# Fitting a minibinder to a bacterial ester cyclase

A leucine sits in a loop on the surface of this bacterial ester cyclase, with an aspartate beside it and several β-strands nearby. That patch was the site for an 88-residue helical minibinder. Every structure and binding effect described here was computed, and none was measured.

Target sequence: MTHEENPKQTALNWAVAYNRHDPDEAAALYSDLVTNVQLPWANAVHGREAMRSTFVKVFEAFPDIKVEVENVFGEGPWVTVEWRFKGTMAGEFAGHPPNNSRFEMRGCEVFQVTGGKIVAQRGYWDKATMFAQLSINGDC

Starting binder: SEEEAKERYARKLLRRGEELLERGAPAEDIATYLAAVQNASEYKLSEELVRIFERVREALRERAPPGYDVDAFGFDEALERMRERARR

Folding the sequences together gives this model.
């Protein structure tokens, strides 16, 4: 066990949990007070349990989802991860039935970490690109 | 309304931050509540709540142990946005 909390390591652990498809491991990284804003979605997600449910839904929609960390940098409690996500739509996603299409795209995730827990997360990525790759419309 | 719900939530968080400050809780615990308000409020707080945020942030900075960089959270920048929006 390290003697210091490292916000970069917390953000990297987020990617590890994602690739293990373990919603409990992923949720454990979050404060109960977290606010997660994904720019493509209308509604923020608040709280650890809501985050766990979000992970469950993602892993059901894309059972092979994988994230690659391309860059990570931070200062103080803030971390930015440039990522590449890819997956196959093998489950229901955004109100659409599975169609086995694939997506692969880059994006950016900003984290604020205090006490070794994520208290803020902001996802910046292109919904239109993802939906075009998945052959679904963006009416959601 | 959604705005009323967000304000009630921010007030609850700020009151808990005040309680932690009064009982001498670790600076990290208090900072967590300020960070939560910063991130959930979209800087849209009543003047009353902005003053509470400012008061807790000032006390936290004065009492934080050496090496705990309260300024790195961006609370001063958030406070400026909160003040500007409260005047609109």
């Amino acid at each position: 066990m390290t003697h210091e909390e490292n916000p970069k390591q917390t953000a990297l652990n987020w990617a590890v949990a994602y690739n293990r498809h373990d919603p409990d491991e992923a949720a454990a990284l979050y404060s109960d007070l977290v606010t997660n804003v994904q720019l493509p979605w209308a509604n923020a997600v608040h709280g650890r349990e809501a985050m766990r449910s979000t992970f469950v839904k993602v892993f059901e929609a894309f059972p092979d989802i994988k994230v690659e960390v391309e860059n990570v940098f931070g200062e103080g409690p803030w971390v930015t991860v440039e990522w590449r996500f890819k997956g196959t739509m093998a489950g229901e996603f955004a109100g659409h039935p599975p169609n086995n299409s694939r997506f692969e795209m880059r994006g950016c995730e900003v984290f604020q970490v205090t006490g070794g827990k994520i208290v803020a997360q902001r996802g910046y990525w292109d919904k239109a690109t993802m939906f075009a790759q998945l052959s679904i419309n963006g009416d959601c | 309304s959604e705005e009323e719900a967000k304000e009630r939530y921010a007030r609850k968080l700020l009151r808990r931050g005040e309680e932690l400050l009064e009982r001498g809780a670790p600076a990290e615990d208090i900072a967590t509540y300020l960070a939560a308000v910063q991130n959930a409020s979209e800087y849209k707080l009543s003047e009353e709540l902005v003053r509470i945020f400012e008061r807790v942030r000032e006390a936290l900075r004065e009492r934080a142990p050496p090496g705990y960089d309260v300024d790195a959270f961006g609370f001063d920048e958030a406070l400026e946005r909160m003040r500007e929006r409260a005047r609109r």

In the starting model, the binder's second helix made most of the contacts, lying against the target's Leu33, Thr114 and Val119. The binder's Asn39 hydrogen-bonded to the target's Gln112 and Arg122. A script chose the substitutions, and each trial was compared with the reference, the best design up to that point.

## Tyr9Phe and Ala36Gly

The binder's Tyr9, in the first helix, grazed the target's Leu33, while its Ala36, in the second, rested against that leucine. The Tyr9Phe/Ala36Gly variant lost a great deal of predicted affinity. No reliable pose emerged. Glycine removes a methyl group and tends to loosen helices, a plausible cost, though the substitutions were not separated.

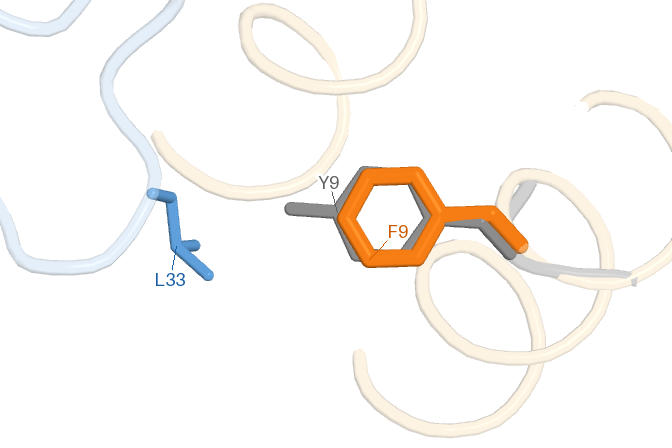
Tyr9Phe near the target's Leu33, overlaid on the reference pose, with the old side chain gray, the new one orange and target residues blue. Only one of the repeated predictions is pictured each time, with dashes for its possible hydrogen bonds; the text follows the consensus of the predictions, so the two can differ.

## Tyr33Ile, Ala36Pro and Ala72Lys

The binder's Tyr33 and Ala36 both touched the target's Leu33, and the backbone of its loop residue Ala72 hydrogen-bonded to the target's Trp78. Replacing all three greatly weakened the predicted interaction. The model could not place this variant with confidence. Proline, which interrupts a helix's backbone hydrogen bonds, was an obvious suspect.

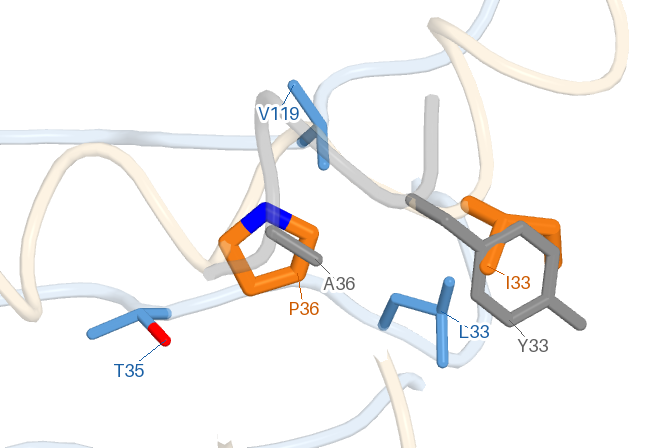
Ala36Pro and Tyr33Ile overlaid on the reference pose, with the target's Leu33, Thr35 and Val119.

## Thr32Val and Ala36Tyr

Thr32, in the binder's second helix, touched and hydrogen-bonded to the target's Thr114, one turn from where Ala36 met the target's Leu33. With Thr32Val and Ala36Tyr, predicted binding worsened sharply. The pose was uncertain. Valine has threonine's shape without its hydroxyl, and tyrosine may have been too bulky for the alanine's place.

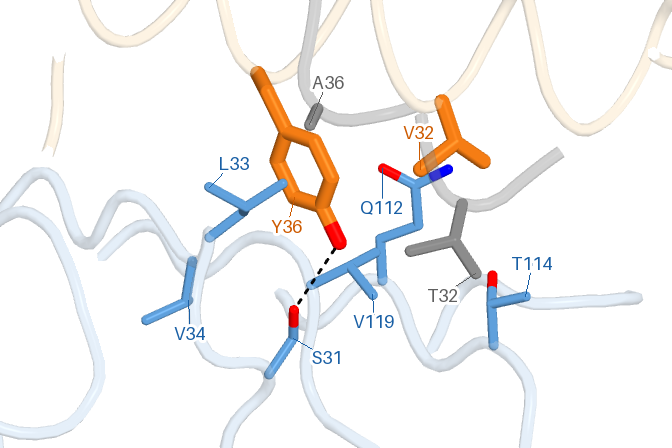
Ala36Tyr and Thr32Val with the target's Ser31, Leu33, Thr114 and Val119.

## Thr32Ile, Tyr33His and Tyr68Phe

In the reference, the binder's Thr32 bonded to the target's Thr114, its loop residue Tyr68 brushed that same threonine, and its Tyr33 lay against the target's Leu33. Computed binding after these substitutions was far worse than that of the reference. No dependable pose was found. Isoleucine, like valine, cannot make a side-chain hydrogen bond, which may have contributed.

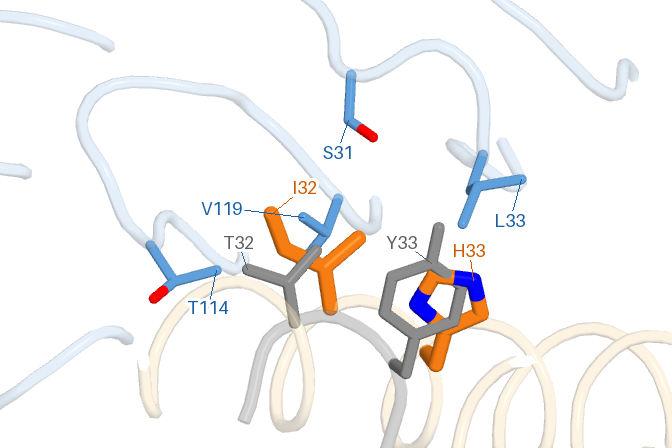
Thr32Ile and Tyr33His with the target's Ser31, Leu33, Thr114 and Val119.

## Arg16Lys and Ala31Val

Neither Arg16, in the binder's first helix, nor Ala31, in its second, touched the target consistently. Arg16Lys and Ala31Val made the binder stickier in the prediction, and this variant became the reference.

Lys16 now reached the target's Leu33, and Val31 met its Thr114. The pose shifted as well. The binder's Glu2 touched the target's Asn43, while its Tyr9 touched the target's His46 and hydrogen-bonded to the Leu33 backbone. Contacts from binder Asn39, Ala72 and Phe73 to target Ala120, Trp78 and Thr114, respectively, were lost. Closer involvement of the first helix may have outweighed those losses.

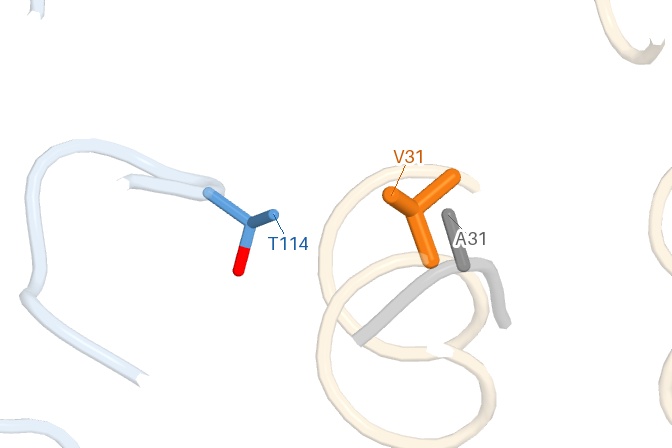
Ala31Val beside the target's Thr114.

## Glu28Leu, Tyr33Val and Ala36Tyr

Along the binder's second helix, Glu28 touched the target's Gly115, while Tyr33 skimmed the target's Leu33 and Ala36 sat against it. The variant replacing all three lost much of its predicted affinity.

It adopted a different pose. Leu28 met the target's Arg106 and Gly107, and Val33 had no lasting contact. Tyr36 lay against the target's Phe73, Gly74, Trp78 and Thr80 and hydrogen-bonded to its Glu75 backbone. The relocation suggested that the original site could not accommodate this combination.

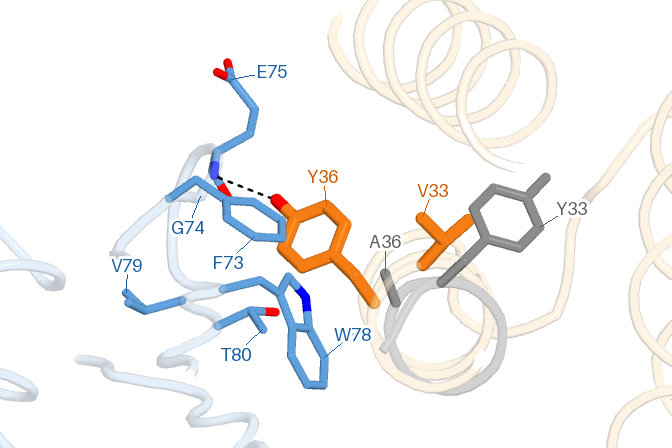
Ala36Tyr and Tyr33Val, with the old binder overlaid on the new pose, near the target's Phe73, Glu75, Trp78 and Thr80.

## Lys12Tyr and Ala35Gln

Lys12, in the binder's first helix, formed a salt bridge with the target's Asp32 and hydrogen-bonded to its backbone. The binder's Ala35 lightly touched the target's Gln112 and Val119. Together, Lys12Tyr and Ala35Gln severely weakened the modelled interaction. No trustworthy pose remained. Tyrosine lacks the charge to pair with aspartate, and glutamine may have crowded the second helix.

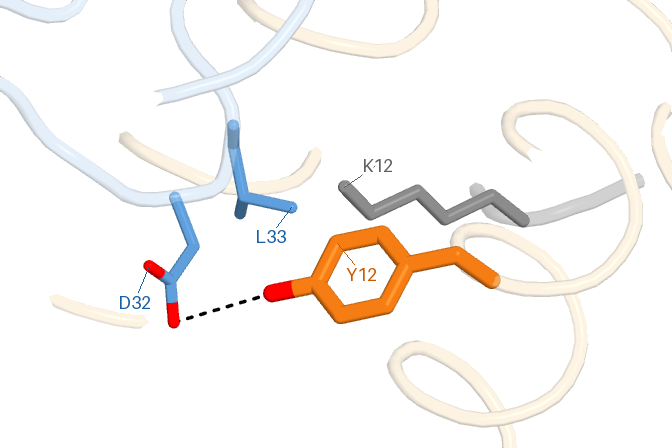
Lys12Tyr beside the target's Asp32 and Leu33.

## Glu2Met, Tyr9Phe and Lys16Tyr

In the binder's first helix, Glu2 touched the target's Asn43 and Lys16 its Leu33. Binder Tyr9 lay against the target's Leu33 and His46, hydrogen-bonding to the leucine's backbone. With these three replaced, predicted binding worsened.

Each new side chain kept its predecessor's packing partners, although Phe9 lacked the hydrogen bond. Binder Asn39 regained target Ala120, and binder Thr32 lost target Val119. These small changes did not clearly explain the decline.

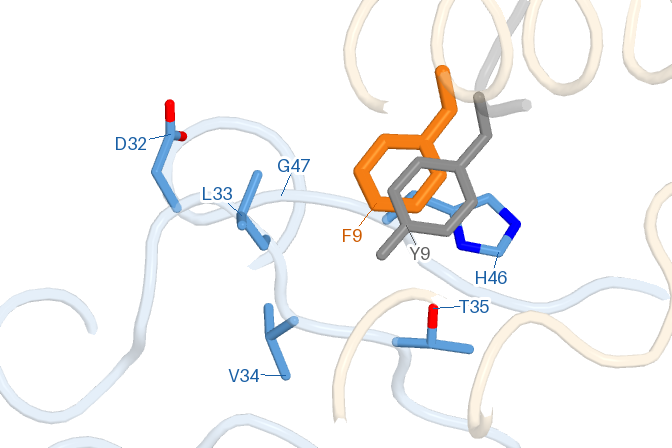
Tyr9Phe among the target's Asp32, Leu33, Thr35 and His46.

## Glu2Lys and Tyr9Phe

The binder's Glu2 again started against the target's Asn43, and its Tyr9 against the target's Leu33 and His46. Predicted binding after Glu2Lys and Tyr9Phe was better than that of the reference, so both were carried forward.

Lys2 and Phe9 kept those neighbors. The tyrosine's hydrogen bond disappeared, as did contacts from binder Val31 and Thr32 to target Thr114 and Val119. The contacts therefore offered no reason for the gain. Because Phe9 had appeared in both better and worse variants, the outcome seemed to depend on the accompanying substitutions.

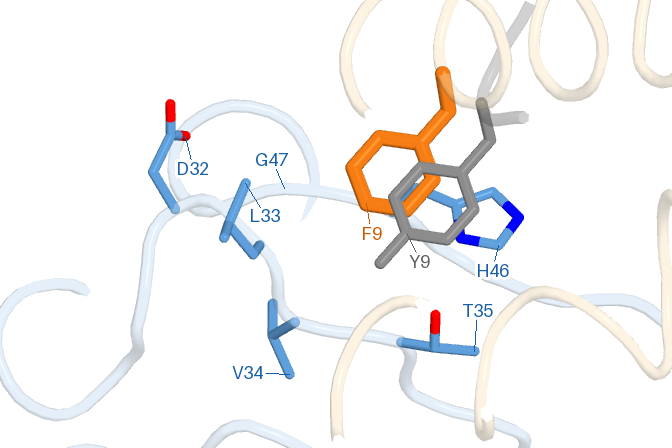
Tyr9Phe with the target's Leu33, Val34, His46 and Gly47.

## Tyr43Phe and Phe73Glu

Tyr43, in the binder's second helix, lay across the target's Thr35, Val37 and Ala44. The binder's loop residue Phe73 no longer had a regular partner. Tyr43Phe and Phe73Glu left the binder far less sticky in the model.

The pose shifted, Phe43 moved to the target's His46, and Glu73 stayed out of contact. Binder Lys12 and Glu28 lost their hydrogen bonds to the backbones of target Asp32 and Gly115. The tyrosine's hydroxyl may have helped position the ring, or the new charge may have disturbed the binder's fold.

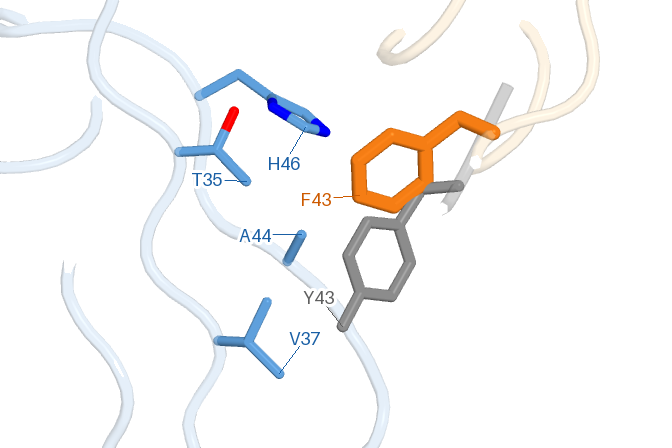
Tyr43Phe with the target's Thr35, Val37, Ala44 and His46.

## Ala36Gly, Phe73Asp and Arg85Ala

Of these binder residues, only Ala36 had a steady partner, the target's Leu33. Phe73 sat in a loop and Arg85 in the fourth helix. The triple variant suffered a large loss of predicted affinity and had no credible pose. Glycine may have weakened the leucine contact, while the other substitutions could have acted through the fold.

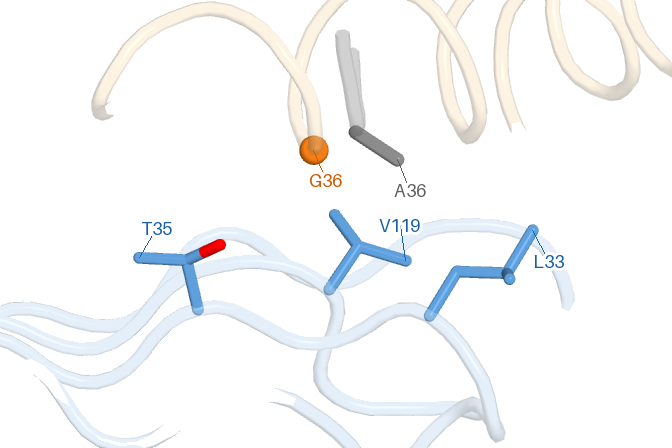
Ala36Gly near the target's Leu33, Thr35 and Val119.

## Ala36Pro and Tyr43Phe

The binder's Ala36 rested on the target's Leu33, and two turns along, its Tyr43 covered the target's Thr35, Val37 and Ala44. This pair of substitutions greatly weakened the computed interaction. The placement was unreliable, perhaps because proline distorted the helix carrying both contacts.

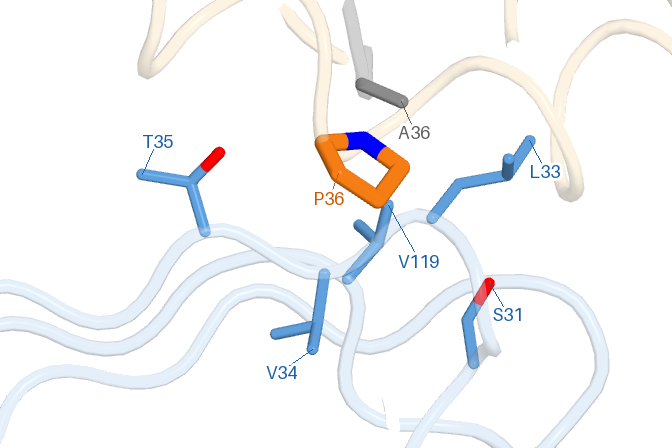
Ala36Pro overlaid on the reference pose, with the target's Ser31, Leu33, Thr35 and Val119.

## Lys12Ile, Ala36Asp and Asn39Gln

Binder Lys12 paired with target Asp32, and binder Ala36 touched target Leu33. The binder's Asn39 hydrogen-bonded to the target's Gln112 and Arg122 and touched its Ala120. With all three changed, predicted binding fell steeply.

Gln39 preserved those interactions, but Ile12 only brushed the target's Leu33. Asp36 hydrogen-bonded to the target's Ser31 while lying against its Leu33 and Val119. Despite some added packing elsewhere, binder Glu28 and Thr32 lost their hydrogen bonds. Giving up a salt bridge while placing a charge against hydrocarbon was probably costly.

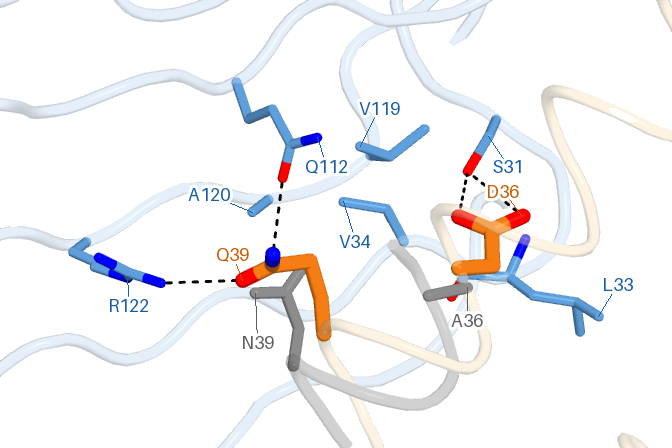
Asn39Gln and Ala36Asp with the target's Ser31, Leu33, Gln112, Val119 and Arg122.

## Phe9Leu, Glu28Gln and Ala36Met

The binder's Phe9 and Ala36 shared the target's Leu33, with Phe9 also touching its His46. Binder Glu28 hydrogen-bonded to the backbone of target Gly115. Expected binding after these substitutions was far below that of the reference, and no pose was convincing. Methionine may have needed too much room, and leucine may have covered less surface than the ring.

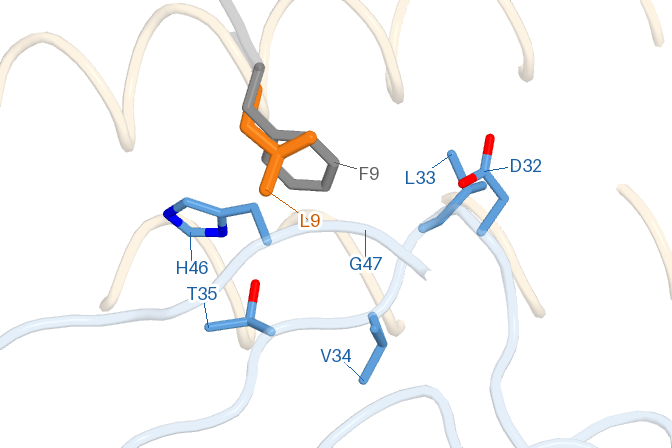
Phe9Leu overlaid on the reference pose, near the target's Asp32, Leu33 and His46.

## Lys6Arg, Glu28Asp and Arg51Glu

Lys6, in the binder's first helix, grazed the target's His46, and binder Glu28 bonded to the target's Gly115 backbone. Arg51, in the binder's third helix, had no consistent contact. These substitutions made the binder stickier in the prediction, and the variant became the reference.

Arg6 skimmed the target's Asn43 and His46, and Glu51 stayed clear. Asp28 lost the hydrogen bond and sat near the target's Glu5, a pairing of like charges that would normally be unfavorable. However, binder Val31 and Thr32 regained target Thr114 and Val119. Better seating of the second helix may explain the gain, though no single substitution could be credited.

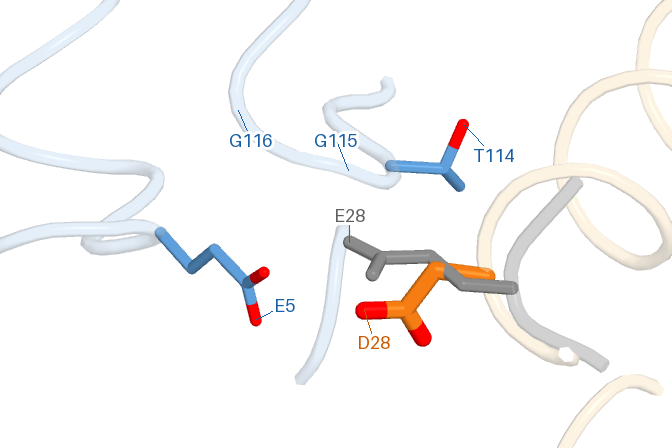
Glu28Asp with the target's Glu5, Thr114 and Gly115.

## Tyr33Val and Arg85Ala

The binder's Tyr33 made only glancing contact with the target's Leu33, and its Arg85 had no steady partner. The Tyr33Val/Arg85Ala variant showed a large drop in predicted affinity.

Val33 still grazed the leucine and Ala85 remained out of contact, but the pose shifted. A few new contacts formed, while binder Lys2 lost target Asn43, binder Phe9 lost target Leu33, and binder Lys12 lost its bond to the target's Asp32 backbone. Tyr33 may have mattered more for supporting the binder's helices than for touching the target.

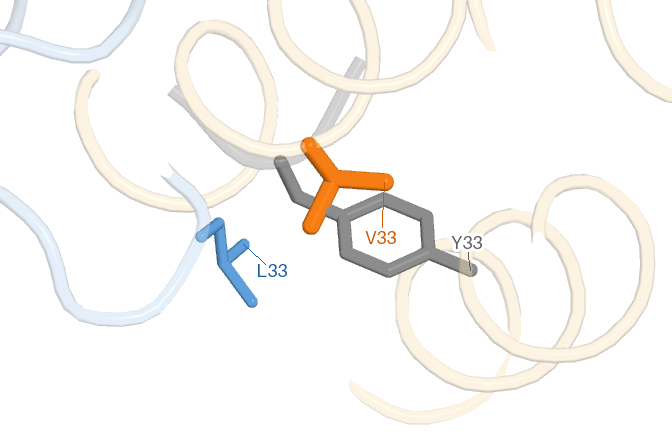
Tyr33Val beside the target's Leu33.

## Ala36Gly and Ile52Val

The binder's Ala36 sat against the target's Leu33, while Ile52, in its third helix, made no regular target contact. Ala36Gly and Ile52Val weakened the predicted interaction.

Gly36 only grazed the target's Leu33 and Val119, and Val52 stayed out of contact. Binder Leu13 reached target Leu33, but binder Lys12 traded its hydrogen bond to target Asp32 for simple packing, and binder Tyr43 lost target Thr35 and Val37. Removing the methyl group may have unsettled the helix, although Ile52Val could also have contributed.

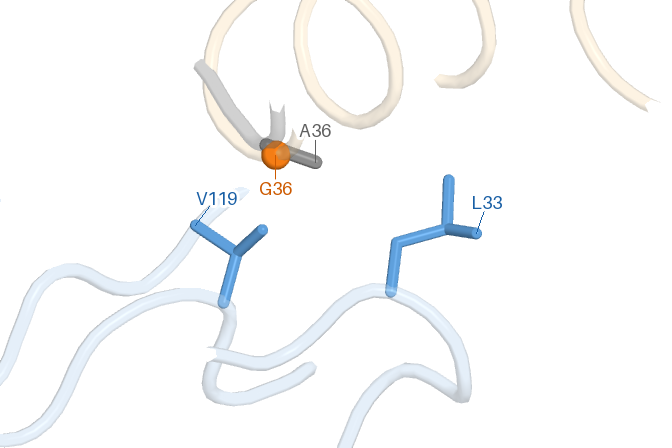
Ala36Gly near the target's Leu33 and Val119.

## The resulting design

The best design combined Glu2Lys, Lys6Arg, Tyr9Phe, Arg16Lys, Glu28Asp, Ala31Val and Arg51Glu. It was predicted to bind far better than the starting binder, with a confidently modelled interface.

Final binder: SKEEARERFARKLLRKGEELLERGAPADDIVTYLAAVQNASEYKLSEELVEIFERVREALRERAPPGYDVDAFGFDEALERMRERARR

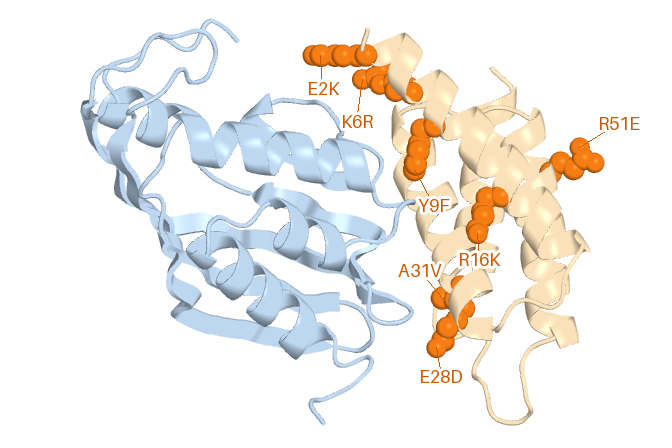
The final complex, with the target pale blue, the binder pale orange and side chains that differ from the start as orange spheres.

## What this target wants from a binder

The predictions favored covering the target's Leu33 with an aromatic ring at binder position 9 and a small alanine at 36. Every variant carrying glycine, proline, aspartate, methionine or tyrosine at 36 fared worse, although each also carried other substitutions.

Around that center, the favored binder residues were a positive Lys12 for the target's Asp32, a hydrogen-bonding Thr32 and a compact, hydrophobic Val31 for its Thr114, and an amide at Asn39 for its Gln112 and Arg122. Binder Tyr43 covered the target's Thr35, Val37 and Ala44, and binder Lys2 met its Asn43 at the edge.

The predictions argued against removing the charge at binder position 12, dropping the hydroxyl at 32 or 43, or shrinking Tyr33, slight as its own contact was. Above all, they favored an intact second helix with a small side chain facing the target's leucine.